Biochemist: The target is UPF0122 protein Teth39_1278 from Thermoanaerobacter pseudethanolicus: MDDDFLFMTLLYDFYGALLTDKQREIFEMYYLNDYSLGEISELLDISRQGVYDTLKRAESSLEFFEEKLGLVKRHQEIMNKLDKIKKGIEIIRERERDPEILKIIEEIAREIEELNP

The starting nanobody is: AVQLQASGGGFVQPGGSLRLSCAASGFTSDISVMGWFRQAPGKEREFVSYIHKRGGRTYYEDSVKGRFTISRDNSKNTVYLQMNSLRAEDTATYYCAANDITTREDEFYQYWGQGTQVTVSS

Computed backbone of the complex, before any changes:
Amino acid sequence: MDDDFLFMTLLYDFYGALLTDKQREIFEMYYLNDYSLGEISELLDISRQGVYDTLKRAESSLEFFEEKLGLVKRHQEIMNKLDKIKKGIEIIRERERDPEILKIIEEIAREIEELNP
Amino acid sequence: AVQLQASGGGFVQPGGSLRLSCAASGFTSDISVMGWFRQAPGKEREFVSYIHKRGGRTYYEDSVKGRFTISRDNSKNTVYLQMNSLRAEDTATYYCAANDITTREDEFYQYWGQGTQVTVSS
Repeated sequence: MDDDFLFMTLLYDFYGALLTDKQREIFEMYYLNDYSLGEISELLDISRQGVYDTLKRAESSLEFFEEKLGLVKRHQEIMNKLDKIKKGIEIIRERERDPEILKIIEEIAREIEELNP
Repeated sequence: AVQLQASGGGFVQPGGSLRLSCAASGFTSDISVMGWFRQAPGKEREFVSYIHKRGGRTYYEDSVKGRFTISRDNSKNTVYLQMNSLRAEDTATYYCAANDITTREDEFYQYWGQGTQVTVSS
């Protein structure tokens, strides 16, 4: 999976509601639906330069919001930590034999799964 | 103005490897992406790969995924294309290009290097 498209979709998940309607439409066509700039130009009946300029502004806005708010970075850090915790809990679960402790482990595993399905 | 210098092309047998380099100089502050295009004789120029300046995010054309790796060295303003498992259809002139936003369409890239020839033949 290409890192740039994944990162842009994460930015869009967090900040897409802050874009204009036109910016969202063009961003979705390009990043989510894999249309080329030329295809978008034909479908929306606007110039290829107009598509390019709108996409440029959308990307700049999303990156600006992330620079100021850092929500994507924070999300990725949390997900990475949860994955490490999940792996550690599986090791403990496999080795633990006390039913009361295993019940607590299952509760923890359930909470983690709700945060990172 | 930005100037791009591509190098590293050559002759190689199928299955072989080559590493292309593209050094950027000049006012690079407006550059957000650097990438590679290629053009075989009689064909249109096609997108190969790009790498984003910040964070090193990458994208690859499907036909080169898993065989080519794009990378960068920010201390030298240089982008590399490691080409492994080369095939005859990879034979082309390879061009380094740079732009202020990501795109797979060559018409929007603002800066272009001179091509470097890659020939894959037995």

Structural biologist: All the structures and effects on binding here come from computation rather than measurement.

Biochemist: Numbering sequentially along each chain, what does p.Arg57Phe/p.Tyr59Asn/p.Ile101Trp/p.Phe108Leu do in the binder?

Structural biologist: It ranks as poorly as the start, which remains the baseline. These substitutions redistribute aromatic rings across CDR2 and CDR3, but neither design has a reliably predicted position on the target.

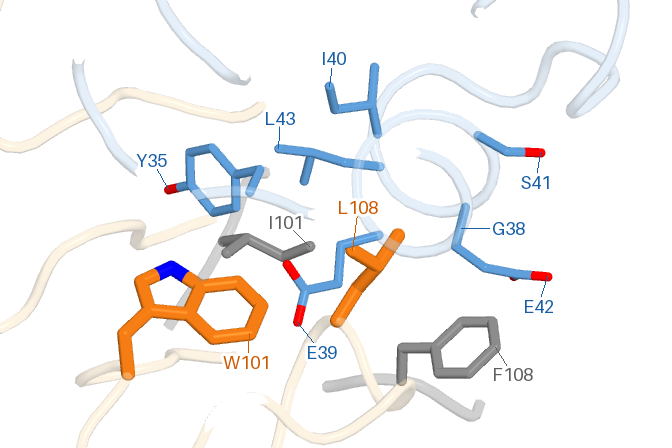
Binder p.Phe108Leu/p.Ile101Trp near target Tyr35, Glu39 and Ile40, with the old binder overlaid on the new pose, old side chains gray, new ones orange and target residues blue. The close-ups each come from a single predicted structure, whose polar contacts are dashed; some don't hold up in repeat predictions, and the text doesn't count them.

Biochemist: What about p.His52Arg?

Structural biologist: The ranking stays just as low. A longer, positively charged side chain in CDR2 does not settle this binder onto a site, so it is not kept.

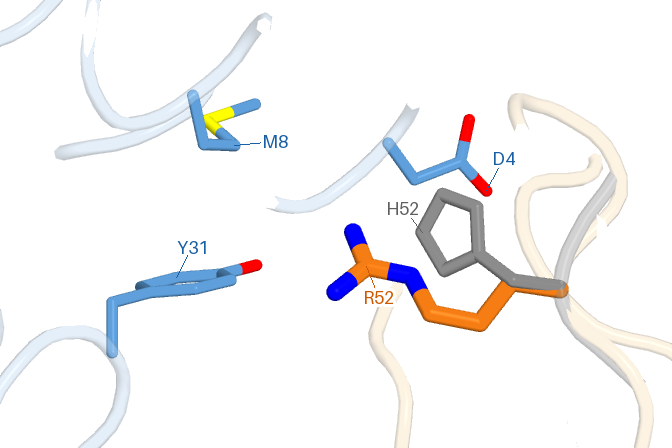
Binder p.His52Arg near target Asp4, Met8 and Tyr31, with the old binder overlaid.

Biochemist: And p.Arg104Val?

Structural biologist: Predicted affinity is no better. CDR3 trades a charge for a small branched hydrocarbon, and the pose remains uncertain.

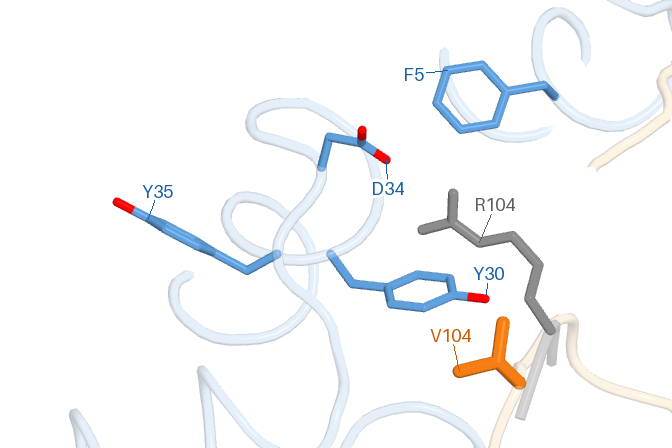
Binder p.Arg104Val near target Phe5, Tyr30, Asp34 and Tyr35.

Biochemist: How does p.Arg57Ser fare?

Structural biologist: It is equally poor by the score. Shortening this CDR2 side chain to a small polar one yields no trustworthy contacts, and the baseline stands.

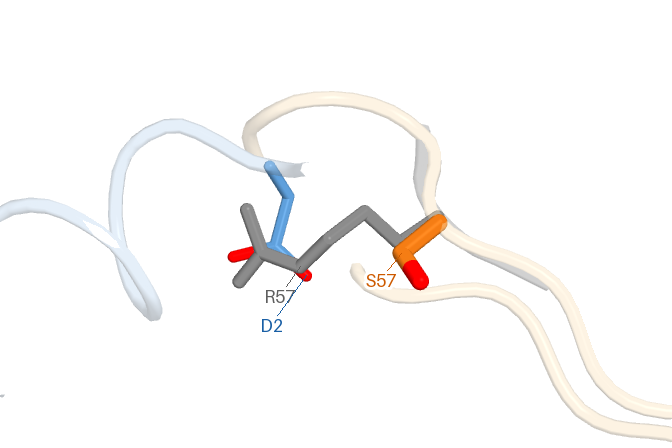
Binder p.Arg57Ser near target Asp2, with the old binder overlaid.

Biochemist: What happens with p.Thr58His/p.Tyr59Phe/p.Asn99Phe/p.Glu105Trp?

Structural biologist: That ranks level with the start and is dropped. The extra aromatic bulk in CDR2 and CDR3 leaves the binder's placement unresolved.

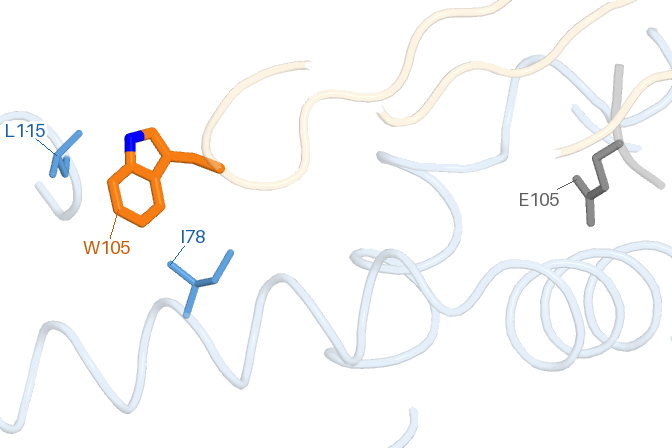
Binder p.Glu105Trp near target Ile78 and Leu115, with the old binder overlaid.

Biochemist: And p.Arg104Leu?

Structural biologist: No gain in affinity is expected. Leucine, like valine, makes this CDR3 position hydrophobic without producing a dependable pose, so arginine stays.

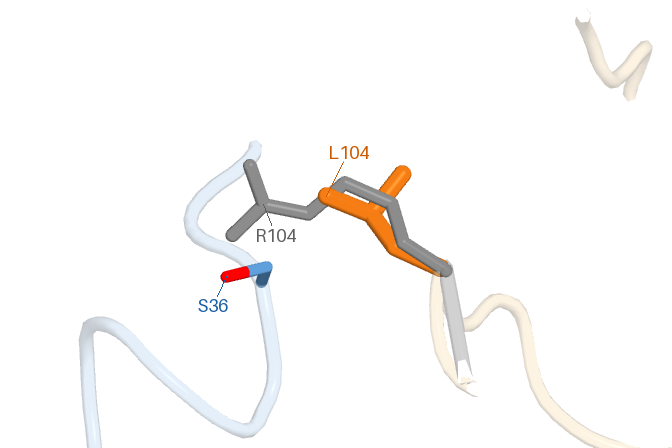
Binder p.Arg104Leu near target Ser36, with the old binder overlaid.

Biochemist: What does p.Thr102Ser do?

Structural biologist: It ranks better and becomes the baseline. A credible pose now emerges, with Ser102 in CDR3 hydrogen bonding to target Asp4. Serine keeps threonine's hydroxyl but lacks its methyl group, which may let the loop approach the carboxylate more easily. Without a reliable earlier pose, that explanation is tentative.

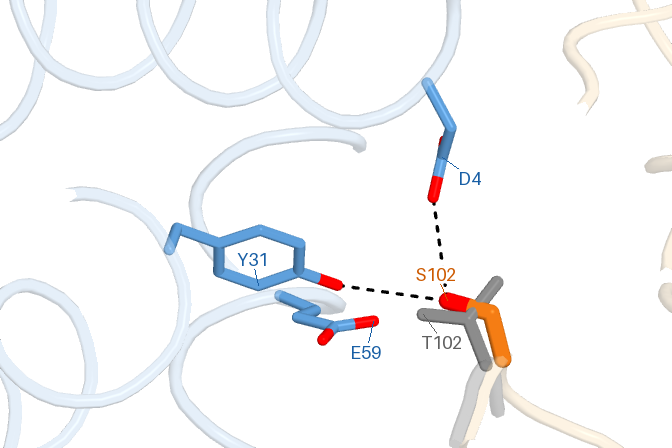
Binder p.Thr102Ser near target Asp4, Tyr31 and Glu59.

Biochemist: On that baseline, how does p.His52Arg/p.Asp106Ala fare?

Structural biologist: Predicted affinity rises, and both substitutions carry forward. Binder His52 lies against target Asp4 and hydrogen bonds to it. Arginine keeps the packing and forms salt bridges with target Asp4, Glu59 and Glu63, although binder Ser102 loses its bond to Asp4. A long cationic side chain plausibly suits this acidic patch.

Position 106 in CDR3 makes no lasting target contact as either residue, but a contribution from alanine cannot be excluded. Arginine alone does nothing for the starting design, so any benefit seems to depend on the surrounding sequence.

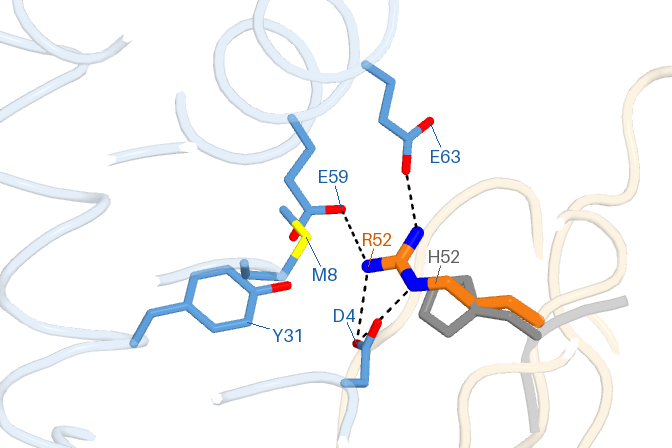
Binder p.His52Arg near target Asp4, Glu59 and Glu63.

Biochemist: What about p.Arg57Phe/p.Asn99Thr/p.Asp100Glu/p.Phe108Trp?

Structural biologist: The combination is superior by the score and becomes the baseline. In CDR2, Phe57 gives up arginine's salt bridges to target Asp4 and Glu63, still rests against Asp4 and Phe7, and adds contact with Asp2.

In CDR3, Thr99 preserves asparagine's hydrogen bond to target Tyr52. Glu100 keeps aspartate's hydrogen bond to that tyrosine and its salt bridge to target Lys56, while adding packing against both and a backbone hydrogen bond to the tyrosine. Its extra methylene may improve the fit along this helix. Trp108 covers target Leu37, Arg48 and Tyr52, as phenylalanine does, but no longer Gln49.

Elsewhere, binder Arg54 gains packing with target Glu63, binder Ile101 meets target Leu55, and binder Ser102 recovers its bond to target Asp4. Binder Arg104 loses its links to target Tyr30, Asp34 and Tyr35. No single substitution can take the credit.

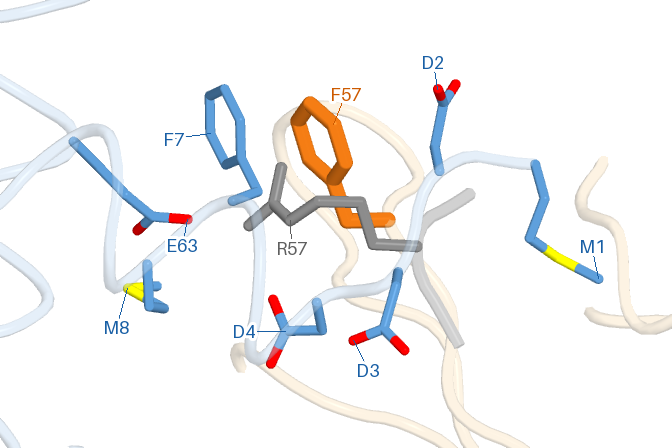
Binder p.Arg57Phe near target Asp2, Asp4, Phe7 and Glu63.

Biochemist: And p.Arg54Lys/p.Phe57Ser?

Structural biologist: This CDR2 pair is expected to enhance affinity, and it is kept. Lys54 retains the salt bridge to target Glu67 but loses arginine's packing against Glu63. Ser57 still sits against target Asp4 and Phe7, and adds a hydrogen bond to Asp4. A hydroxyl may suit that carboxylate better than a phenyl ring does, though the trial does not separate the substitutions, and Ser57 alone does not help the starting design.

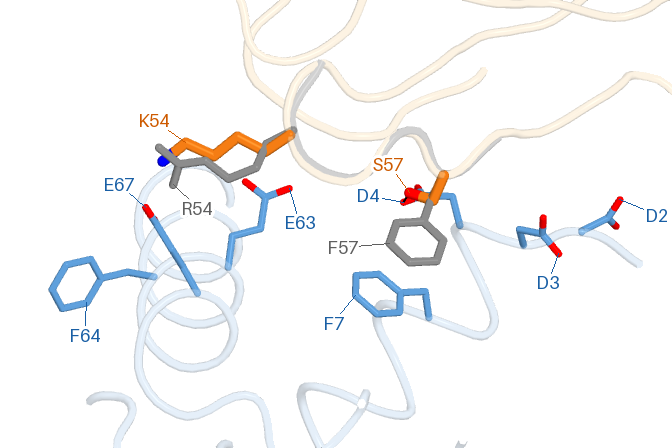
Binder p.Arg54Lys/p.Phe57Ser near target Asp4, Phe7, Glu63 and Glu67.

Biochemist: What does p.Thr99Lys/p.Ile101Val do?

Structural biologist: Predicted affinity falls sharply, so the baseline holds. In the baseline's CDR3, Thr99 hydrogen bonds to target Tyr52, and Ile101 nestles against target Tyr52, Leu55 and Lys56. The variant can no longer be placed with confidence. Lysine may be too long or unwelcome near target Lys56, and valine may cover too little of the helix, but either could be responsible.

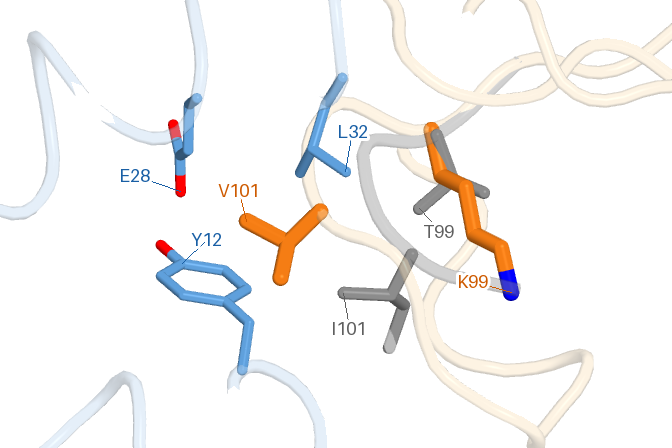
Binder p.Thr99Lys/p.Ile101Val near target Tyr12, Glu28 and Leu32, with the old binder overlaid.

Biochemist: How about p.Lys54Ser/p.Ser57Ala?

Structural biologist: It ranks worse and is set aside. Ser54 only grazes target Glu63, and the salt bridge to Glu67 is gone. Ala57 keeps the packing with target Asp4 and Phe7 but has no hydroxyl to donate a hydrogen bond. Losing these polar links to the acidic surface probably explains the decline.

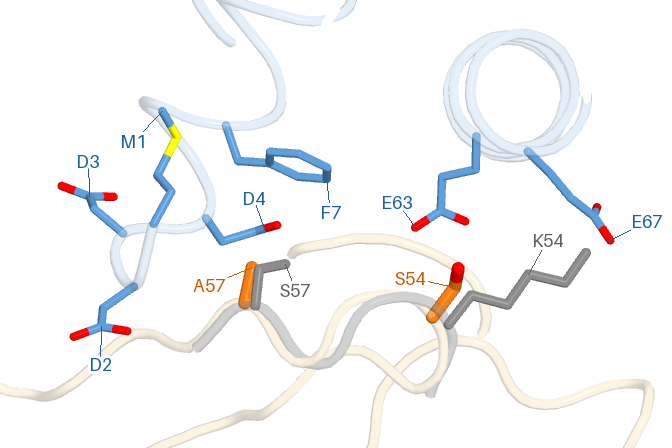
Binder p.Lys54Ser/p.Ser57Ala near target Asp4, Phe7, Glu63 and Glu67.

Biochemist: And p.Asp30Ser/p.Ser57Ala?

Structural biologist: That is slightly inferior by the score and is not kept. Position 30 in CDR1 has no persistent target contact either way. Ala57 again lacks the hydrogen bond to target Asp4, and here loses touch with Phe7 too. The milder drop hints that losing binder Lys54 matters in the previous trial, although neither trial isolates alanine's effect.

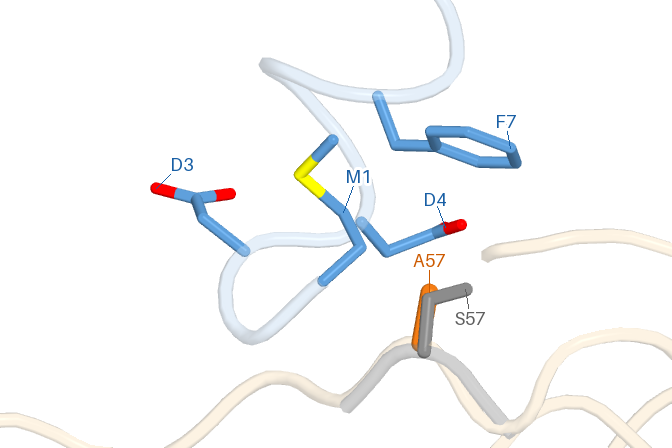
Binder p.Ser57Ala near target Asp4 and Phe7.

Biochemist: What happens with p.Gln110Leu?

Structural biologist: Predicted affinity is about the same, and the baseline stays. Gln110 in CDR3 hydrogen bonds to target Tyr52, whereas leucine merely brushes it. That bond appears dispensable, perhaps because binder Thr99 and Glu100 also engage the tyrosine.

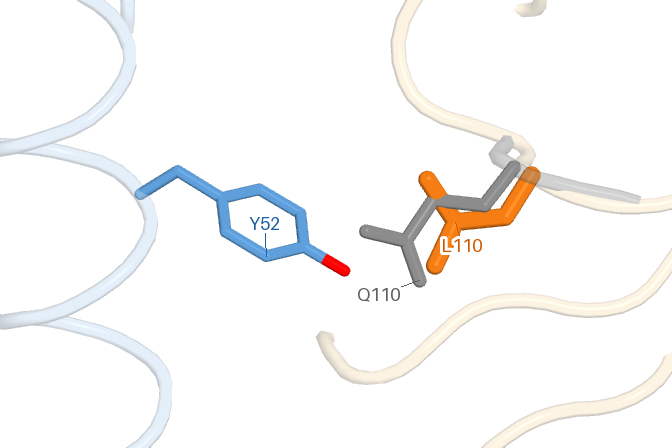
Binder p.Gln110Leu near target Tyr52.

Biochemist: What about p.Tyr50His/p.Ser57Phe/p.Thr58Arg/p.Gln110Arg?

Structural biologist: It ranks far worse and is discarded. In CDR2, His50 keeps tyrosine's hydrogen bond to target Asp4 but not its packing. Phe57 loses serine's bond to Asp4 while extending its packing to target Asp3. Arg58 retains the backbone pairing with Asp4 and adds hydrogen bonds from its backbone to Asp3. In CDR3, Arg110 leans on target Tyr52 and hydrogen bonds to Gln49 instead.

Binder Arg52 swaps packing for a salt bridge at target Asp4 and gains packing with Glu63, while binder Tyr60 reaches target Met1. However, binder Lys54 loses its bridge to target Glu67, and binder Tyr59 leaves target Phe5. CDR2 may shift unfavorably, but these mixed changes do not fully explain so large a drop.

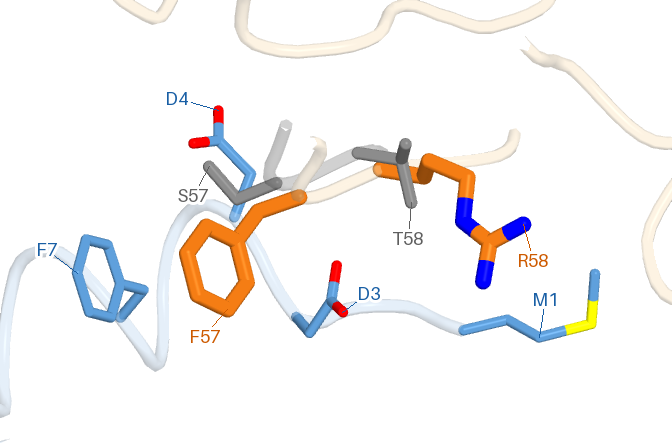
Binder p.Ser57Phe/p.Thr58Arg near target Met1, Asp3, Asp4 and Phe7.

Biochemist: Which design is best overall?

Structural biologist: The baseline set by p.Arg54Lys/p.Phe57Ser, which ranks far better than the start and has a confidently predicted interface. Relative to the start, it carries p.His52Arg/p.Arg54Lys/p.Arg57Ser/p.Asn99Thr/p.Asp100Glu/p.Thr102Ser/p.Asp106Ala/p.Phe108Trp.

Its sequence is: AVQLQASGGGFVQPGGSLRLSCAASGFTSDISVMGWFRQAPGKEREFVSYIRKKGGSTYYEDSVKGRFTISRDNSKNTVYLQMNSLRAEDTATYYCAATEISTREAEWYQYWGQGTQVTVSS

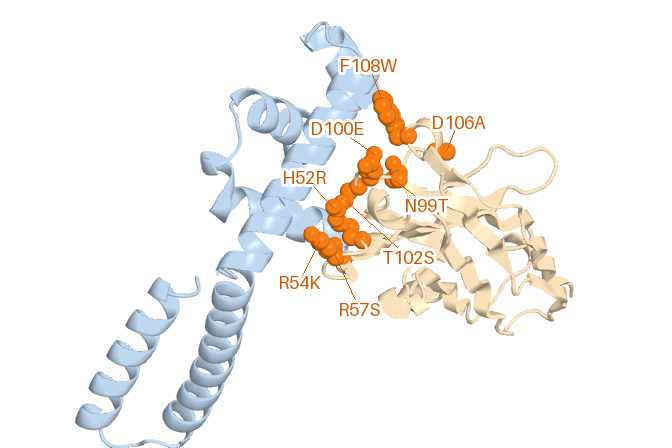
The whole final complex, with the target pale blue, the binder pale orange and side chains that differ from the start as orange spheres.

Biochemist: So what does this target want from a binder?

Structural biologist: The predictions favor hydroxyl groups around target Asp4, supplied by binder Tyr50, Ser57 and Ser102, the last being the only substitution to help on its own. They also favor long positive side chains at binder positions 52 and 54, facing target Glu59, Glu63 and Glu67. Binder Thr58 pairs backbones with target Asp4, and binder Tyr59 lies against target Phe5.

In CDR3, the favored charges reverse: binder Glu100 and Glu107 pair with target Lys56 and Arg48, respectively. Around target Tyr52, the preferred binder offers a small polar Thr99, a hydrophobic Ile101 and a broad aromatic Trp108, while position 110 tolerates leucine.

The predictions discourage stripping the charge at binder position 54 along with the hydroxyl at 57, combining lysine at 99 with valine at 101, and introducing His50, Phe57, Arg58 and Arg110 together. Those cautions apply to the combinations, since the individual effects remain unresolved.